Mutating a minibinder against a PadR family regulator

The target is a PadR family transcriptional regulator from Bacillota.

Target sequence: MPESHERMALTEAVFYILLTLKKPLHGYGIMQKVSEMSGDSVQLGSGTLYGAINTLLNKGWIKIHRQEGTSRKKKEYIITDEGLHIAHQELRRLQHLTTLGEDILGGKDND

Starting binder sequence: SEEEEEAVLRIYEEMLRFVKDNPKLRKYVEEKYEELRREGGGPPSKEDMMDLFDKVMDIALEIRKEEERRRRRRRRRRRRRRR

The two are predicted to dock like this:
Amino acid sequence: MPESHERMALTEAVFYILLTLKKPLHGYGIMQKVSEMSGDSVQLGSGTLYGAINTLLNKGWIKIHRQEGTSRKKKEYIITDEGLHIAHQELRRLQHLTTLGEDILGGKDND
Amino acid sequence: SEEEEEAVLRIYEEMLRFVKDNPKLRKYVEEKYEELRREGGGPPSKEDMMDLFDKVMDIALEIRKEEERRRRRRRRRRRRRRR
């Protein structure tokens, strides 16, 4: 794939998924954790989860986590170093937006 | 409990929606659901449904990987013929 000159924002679903995968989780566990972290404002559907997992694996931002000495256990995913770097970039982007929003909308001003 | 029964149905419906356009995977989901129900003598547990969901997801991802491998093999054959 040719290298992109633009950095697109992550979807909200992708950002949540990367955050949940600081520790290993299986697919359904990701859906549960995203709902919990978002206060139920984000409820991933299975199609969205599947598409995101496939994309993140292909980009190398998450990987399948292997456990030594484990019996038959569910496949788990975990964020990679590259994925963590991407998540930090998104965090900085969001911090800039919130700072800009406060400056323009007067988030600290009395109403 | 009623909350567990609702969760089981919700997970099952979500799986059916996920596999609606894949007849083989839909048949797998339906067959596994009936197998779990029969073995347990009643509705499957929430844990059983979560495990099934994860297995269905794993199968779907493996199918996608195989399709990508086939595309790569076709590209290599095209390049080899041109040389």

All structures and effects described here come from computational prediction, not from measurement.

1. Is a variant with the binder mutations glutamate 14 to glutamine, methionine 50 to lysine and aspartate 54 to asparagine a stronger binder than the starting baseline? Prediction: no, weaker. Binder Asn54 keeps its hydrogen bonds to target His26 and the Gly27 and Tyr28 backbone, but being neutral loses the salt bridge to target Lys74. Gln14 holds target Ser46 less closely, while Lys50 still meets target Tyr28. Either loss could contribute.

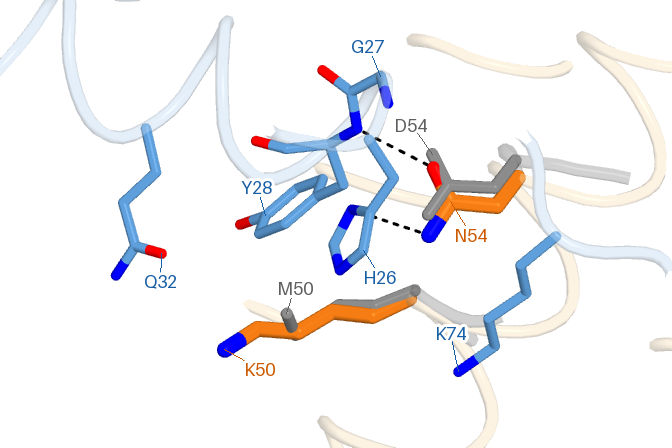
Aspartate 54 to asparagine and methionine 50 to lysine near target His26, Tyr28 and Lys74, with old side chains gray, new ones orange and target residues blue. Only one of the repeated predictions is pictured each time, with dashes for its possible hydrogen bonds; the description keeps to bonds found in a majority of the models.

2. Where does a variant with glutamate 14 to glutamine and phenylalanine 18 to leucine land relative to the baseline? Prediction: above it. In the binder's first helix, Gln14 hydrogen-bonds to target Ser46 and adds contact with Met31. Leu18 gives up target Gly47 but keeps Ser46 and Tyr50. The neutral amide and smaller hydrophobe may fit better together, and both carry forward.

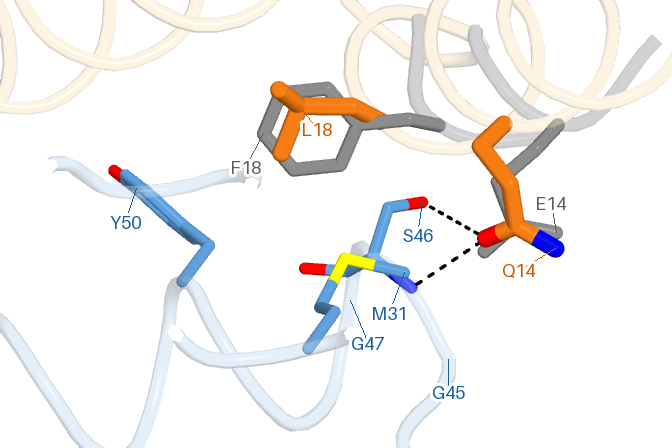
Glutamate 14 to glutamine and phenylalanine 18 to leucine beside target Met31, Ser46, Gly47 and Tyr50.

3. Suppose glutamine 14 to asparagine and arginine 64 to tryptophan were present. Would binding be poorer? Prediction: yes, much poorer. Asn14, one carbon shorter, touches target Met31 but loses Ser46. In the binder's third helix, Trp64 lies against target Asn54, whereas the arginine met Tyr50. Short reach, added bulk or both may be responsible.

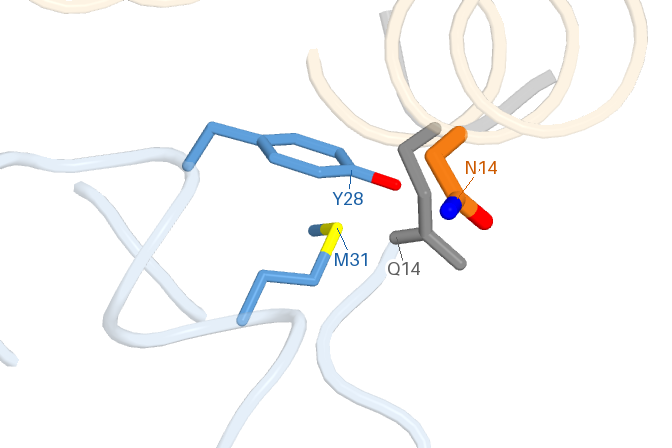
Glutamine 14 to asparagine near target Tyr28 and Met31, with the old binder superimposed on the new pose.

4. Does arginine 64 to leucine leave binding unchanged? Prediction: yes, essentially unchanged. Leucine keeps the contact with target Tyr50 and adds Asn54, suggesting that a positive charge is dispensable here. Elsewhere, binder Gln14 trades some of its hydrogen bonding with target Ser46 for a bond to Tyr28. The baseline keeps arginine.

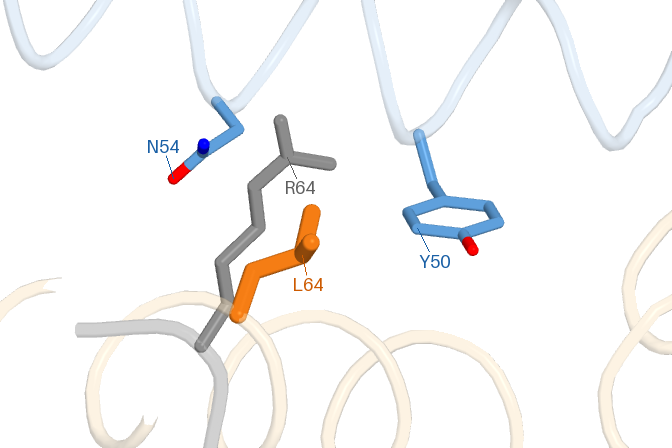
Arginine 64 to leucine beside target Tyr50 and Asn54.

5. Does methionine 57 to leucine make this a weaker binder? Prediction: no, a stronger one. From the third helix, methionine touches target Leu49, Tyr50 and Tyr77, while leucine retains only Tyr50, so the contacts do not explain the gain. Leucine is less flexible and may cost less to immobilize. It joins the baseline.

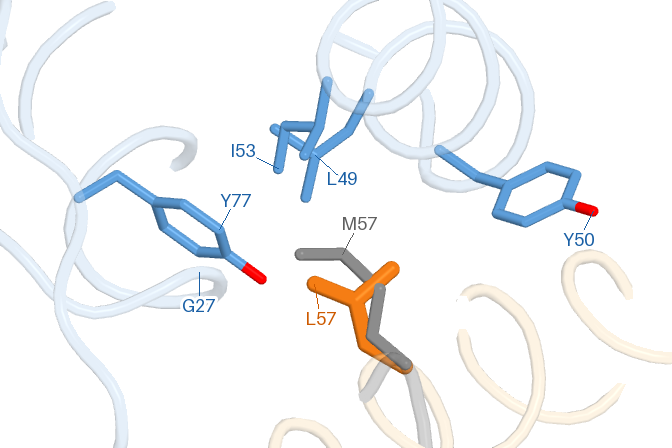
Methionine 57 to leucine among target Leu49, Tyr50 and Tyr77.

6. What is the binding outcome of leucine 61 to alanine? Prediction: a large reduction. Binder Leu61 rests against Tyr50, Ile53 and Asn54 along a target helix, whereas alanine only grazes Tyr50. This lone mutation probably leaves a hydrophobic patch poorly covered.

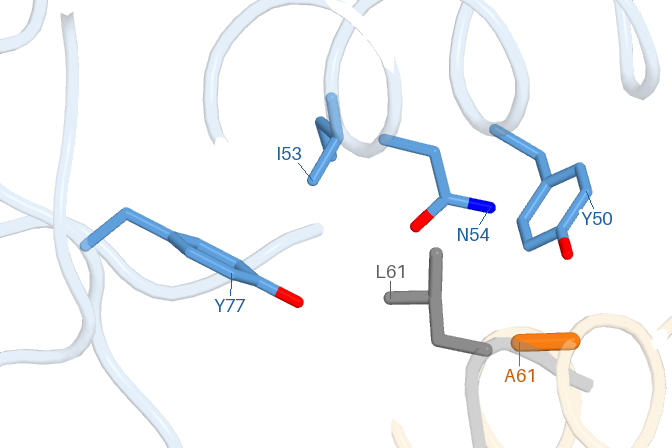
Leucine 61 to alanine facing target Tyr50, Ile53 and Asn54.

7. Is a variant with glutamine 14 to glutamate, phenylalanine 53 to leucine and alanine 60 to tryptophan stronger than the baseline? Prediction: no, far weaker. The complex cannot be modelled reliably, so the new contacts are unknown. In the baseline, Gln14 and Phe53 both touch target Tyr28, Met31 and Ser46, and Ala60 meets target Tyr50. Added charge, a lost ring or crowding could each disturb that fit.

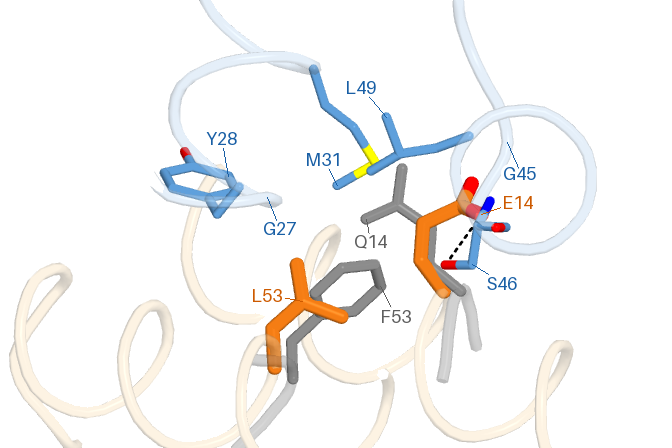
Phenylalanine 53 to leucine and glutamine 14 to glutamate near target Tyr28, Met31, Ser46 and Leu49.

8. Where does a variant with arginine 17 to tyrosine, alanine 60 to lysine and arginine 75 to threonine land? Prediction: above the baseline. Arg17 only brushes target Ser46, but Tyr17 settles against Gly47, where the absence of a side chain may leave room for a ring. Lys60 maintains contact with target Tyr50, perhaps through its long carbon chain. Binder position 75 has no lasting contact either way. The credit cannot be divided, and all three carry forward.

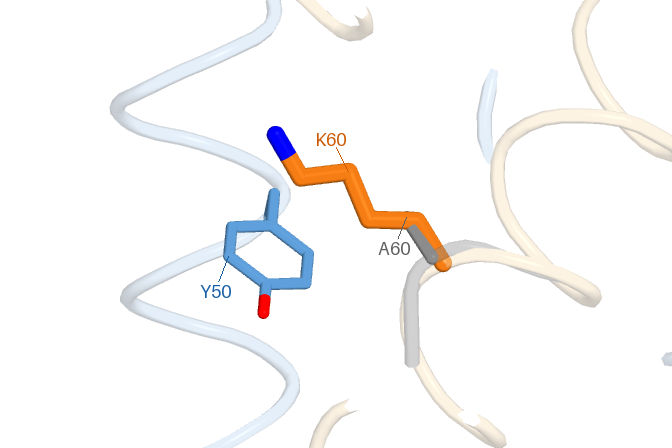
Alanine 60 to lysine beside target Tyr50.

9. Suppose glutamine 14 to asparagine, methionine 50 to alanine and arginine 72 to serine were present. Would binding be poorer? Prediction: yes, poorer. Asn14 retains some hydrogen bonding to target Ser46 but loses Met31. Ala50 still touches target Tyr28, with less surface to offer, and binder position 72 stays clear. Both variants with Asn14 lose ground, hinting that it is too short, though neither isolates it.

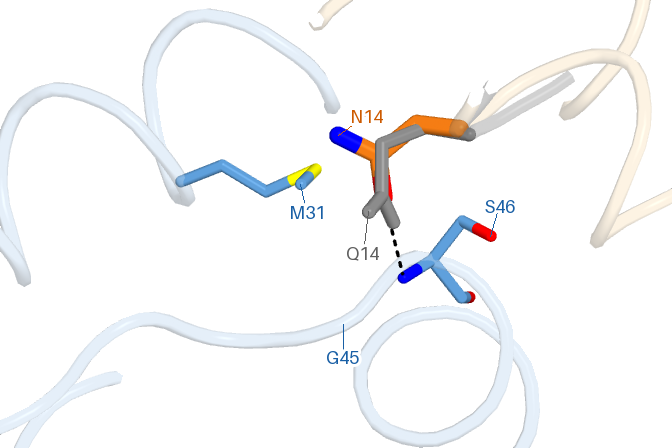
Glutamine 14 to asparagine near target Met31, Gly45 and Ser46.

10. Do lysine 55 to glutamate, arginine 72 to alanine and arginine 82 to asparagine leave binding unchanged? Prediction: yes, about the same. None of these third-helix positions engages the target consistently before or after, which probably explains why even a charge reversal is tolerated. The baseline stands.

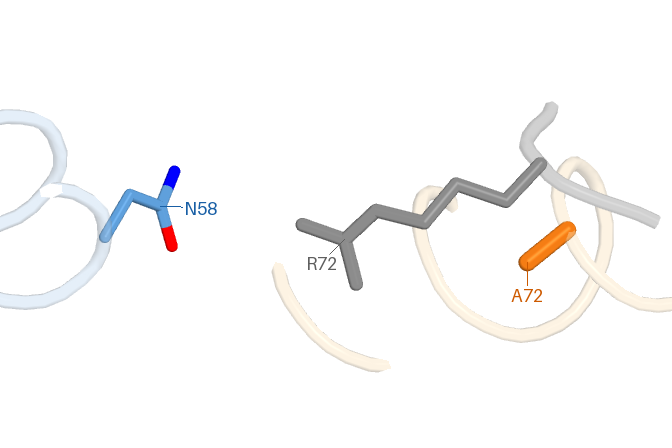
Arginine 72 to alanine, with target Asn58.

11. Do glutamate 30 to valine and arginine 81 to lysine weaken the binder? Prediction: no, binding is unchanged. Position 30, in the second helix, and position 81, near the binder's end, lie outside the interface. Binder Glu68 loses a hydrogen bond to target Asn58 without evident cost. Neither mutation is kept.

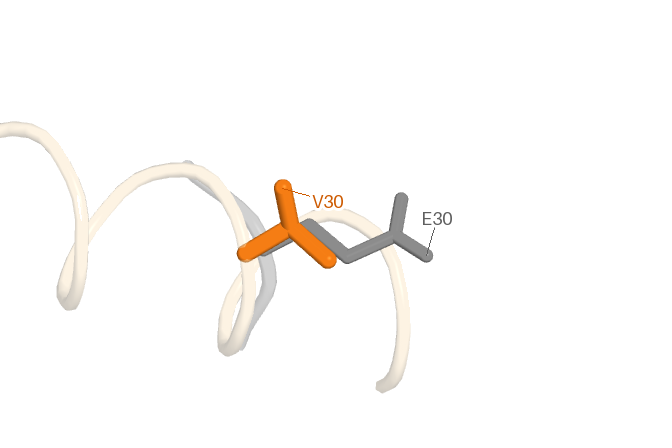
Glutamate 30 to valine, with no target residue close enough to draw.

12. What is the binding outcome of aspartate 48 to tyrosine, methionine 50 to tyrosine and lysine 60 to tyrosine? Prediction: a large reduction. Binder position 48 remains out of contact, and the new rings at 50 and 60 meet the same partners as before, target Tyr28 and Tyr50 respectively. Binder Glu68 loses its hydrogen bonds to target Asn54 and Asn58. The rings may shift the helix, but the contacts explain little of so large a drop.

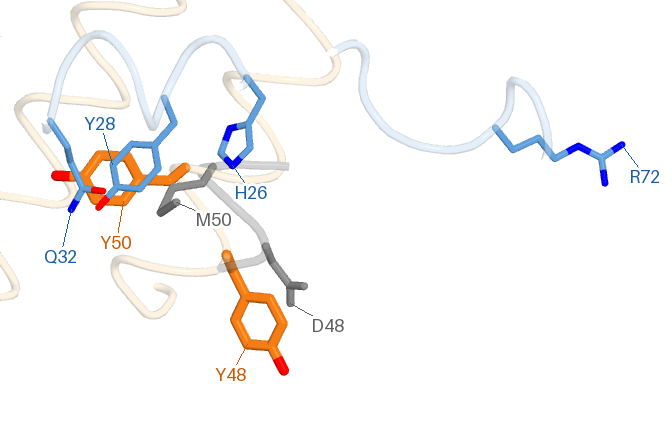
Methionine 50 to tyrosine and aspartate 48 to tyrosine near target His26, Tyr28 and Gln32.

13. Is the arginine 64 to threonine variant stronger than the baseline? Prediction: no, equivalent. Threonine stays against target Tyr50 and adds a hydrogen bond to it, without a net benefit. As with leucine, the position appears tolerant of a smaller, uncharged residue. Arginine stays.

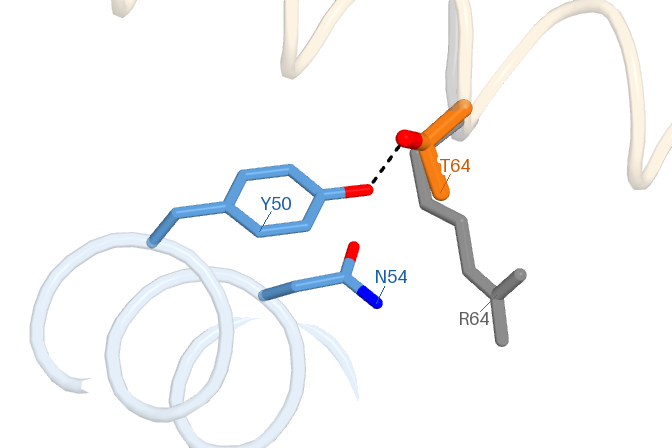
Arginine 64 to threonine beside target Tyr50 and Asn54.

14. Where does a variant with tyrosine 17 to lysine, leucine 18 to phenylalanine and arginine 64 to glutamine land? Prediction: below the baseline. Lys17 lets go of target Gly47, which Phe18 now touches, and Gln64 only skims target Tyr50 and Asn54. Binder Gln14 also loses target Met31 and some hydrogen bonding to Ser46. Since position 64 accepts other small residues, the first-helix mutations are the likelier cause.

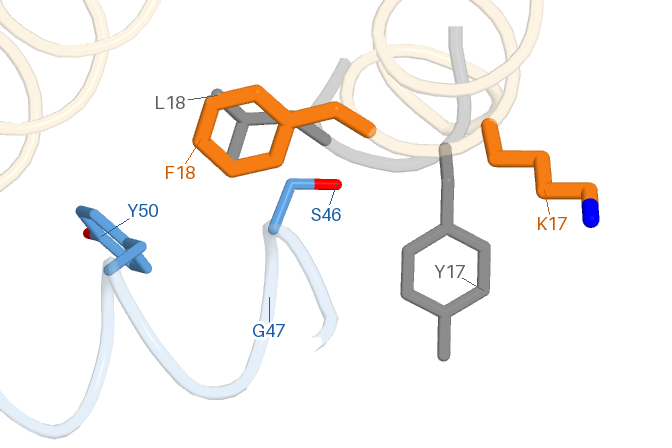
Leucine 18 to phenylalanine and tyrosine 17 to lysine beside target Ser46, Gly47 and Tyr50.

15. Suppose lysine 46 to proline and phenylalanine 53 to tyrosine were present. Would binding be poorer? Prediction: yes, far poorer. No dependable bound arrangement emerges. Binder Lys46 makes only glancing contact with target Gln32, but proline could distort the third helix. Phe53 nestles among target Tyr28, Met31, Ser46 and Leu49, where an added hydroxyl may find neither room nor a partner. Either mutation could be the cause.

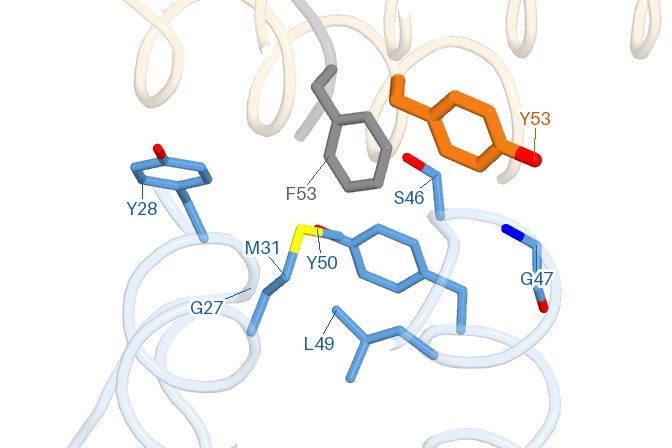
Phenylalanine 53 to tyrosine among target Tyr28, Met31, Ser46 and Leu49.

16. Does glutamine 14 to glutamate alone leave binding unchanged? Prediction: no, it falls sharply. The binder can no longer be placed with confidence. Glutamate cannot donate hydrogen bonds as the amide can, and its charge may be costly beside target Met31 and Ser46. This mutation may also account for variant 7. Yet the starting design accommodates Glu14, so the penalty seems to depend on the surrounding residues.

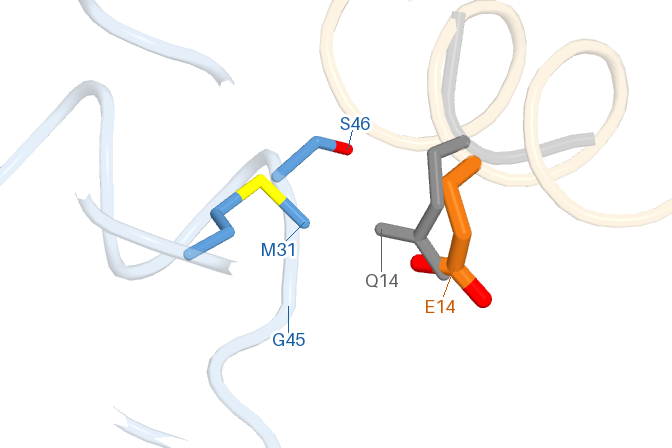
Glutamine 14 to glutamate near target Met31, Gly45 and Ser46, with the variant superimposed on the earlier design's pose.

The best design is variant 8, carrying Gln14, Tyr17, Leu18, Leu57, Lys60 and Thr75. It has a confidently modelled interface and is predicted to bind far better than the start.

Final binder sequence: SEEEEEAVLRIYEQMLYLVKDNPKLRKYVEEKYEELRREGGGPPSKEDMMDLFDKVLDIKLEIRKEEERRRRRRTRRRRRRRR

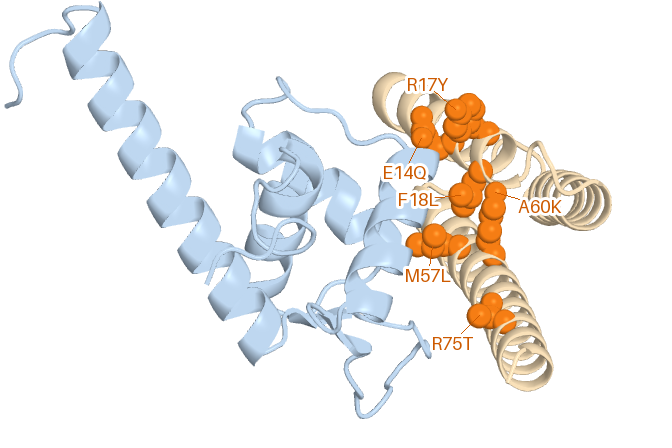
The final complex, with the target pale blue, the binder pale orange and side chains that differ from the start as orange spheres.

For this target, the predictions favor hydrophobic cover from the binder's third helix: Leu57 against target Tyr50, and especially Leu61 across target Tyr50, Ile53 and Asn54. Binder Phe53 fills the site formed by target Tyr28, Met31, Ser46 and Leu49, with Ile11 and Met50 also against Tyr28, though none of these three is tested alone. In the first helix, they favor neutral Gln14 near target Met31 and Ser46, accompanied by Tyr17 over target Gly47 and Leu18 against Ser46 and Tyr50.

The modelled interface also pairs binder Asp51 and Asp54 with target Lys74, and binder Asp58 and Glu62 with target Lys75, so acidic side chains appear to suit these loop lysines. Binder position 64 accepts arginine, leucine or threonine, and mutations away from the interface offer little. The predictions argue most directly against shrinking Leu61 to alanine or restoring Glu14 in the final design. Combined mutations also suggest avoiding asparagine at 14, replacement of Phe53, proline at 46 and large rings at 50, 60 or 64.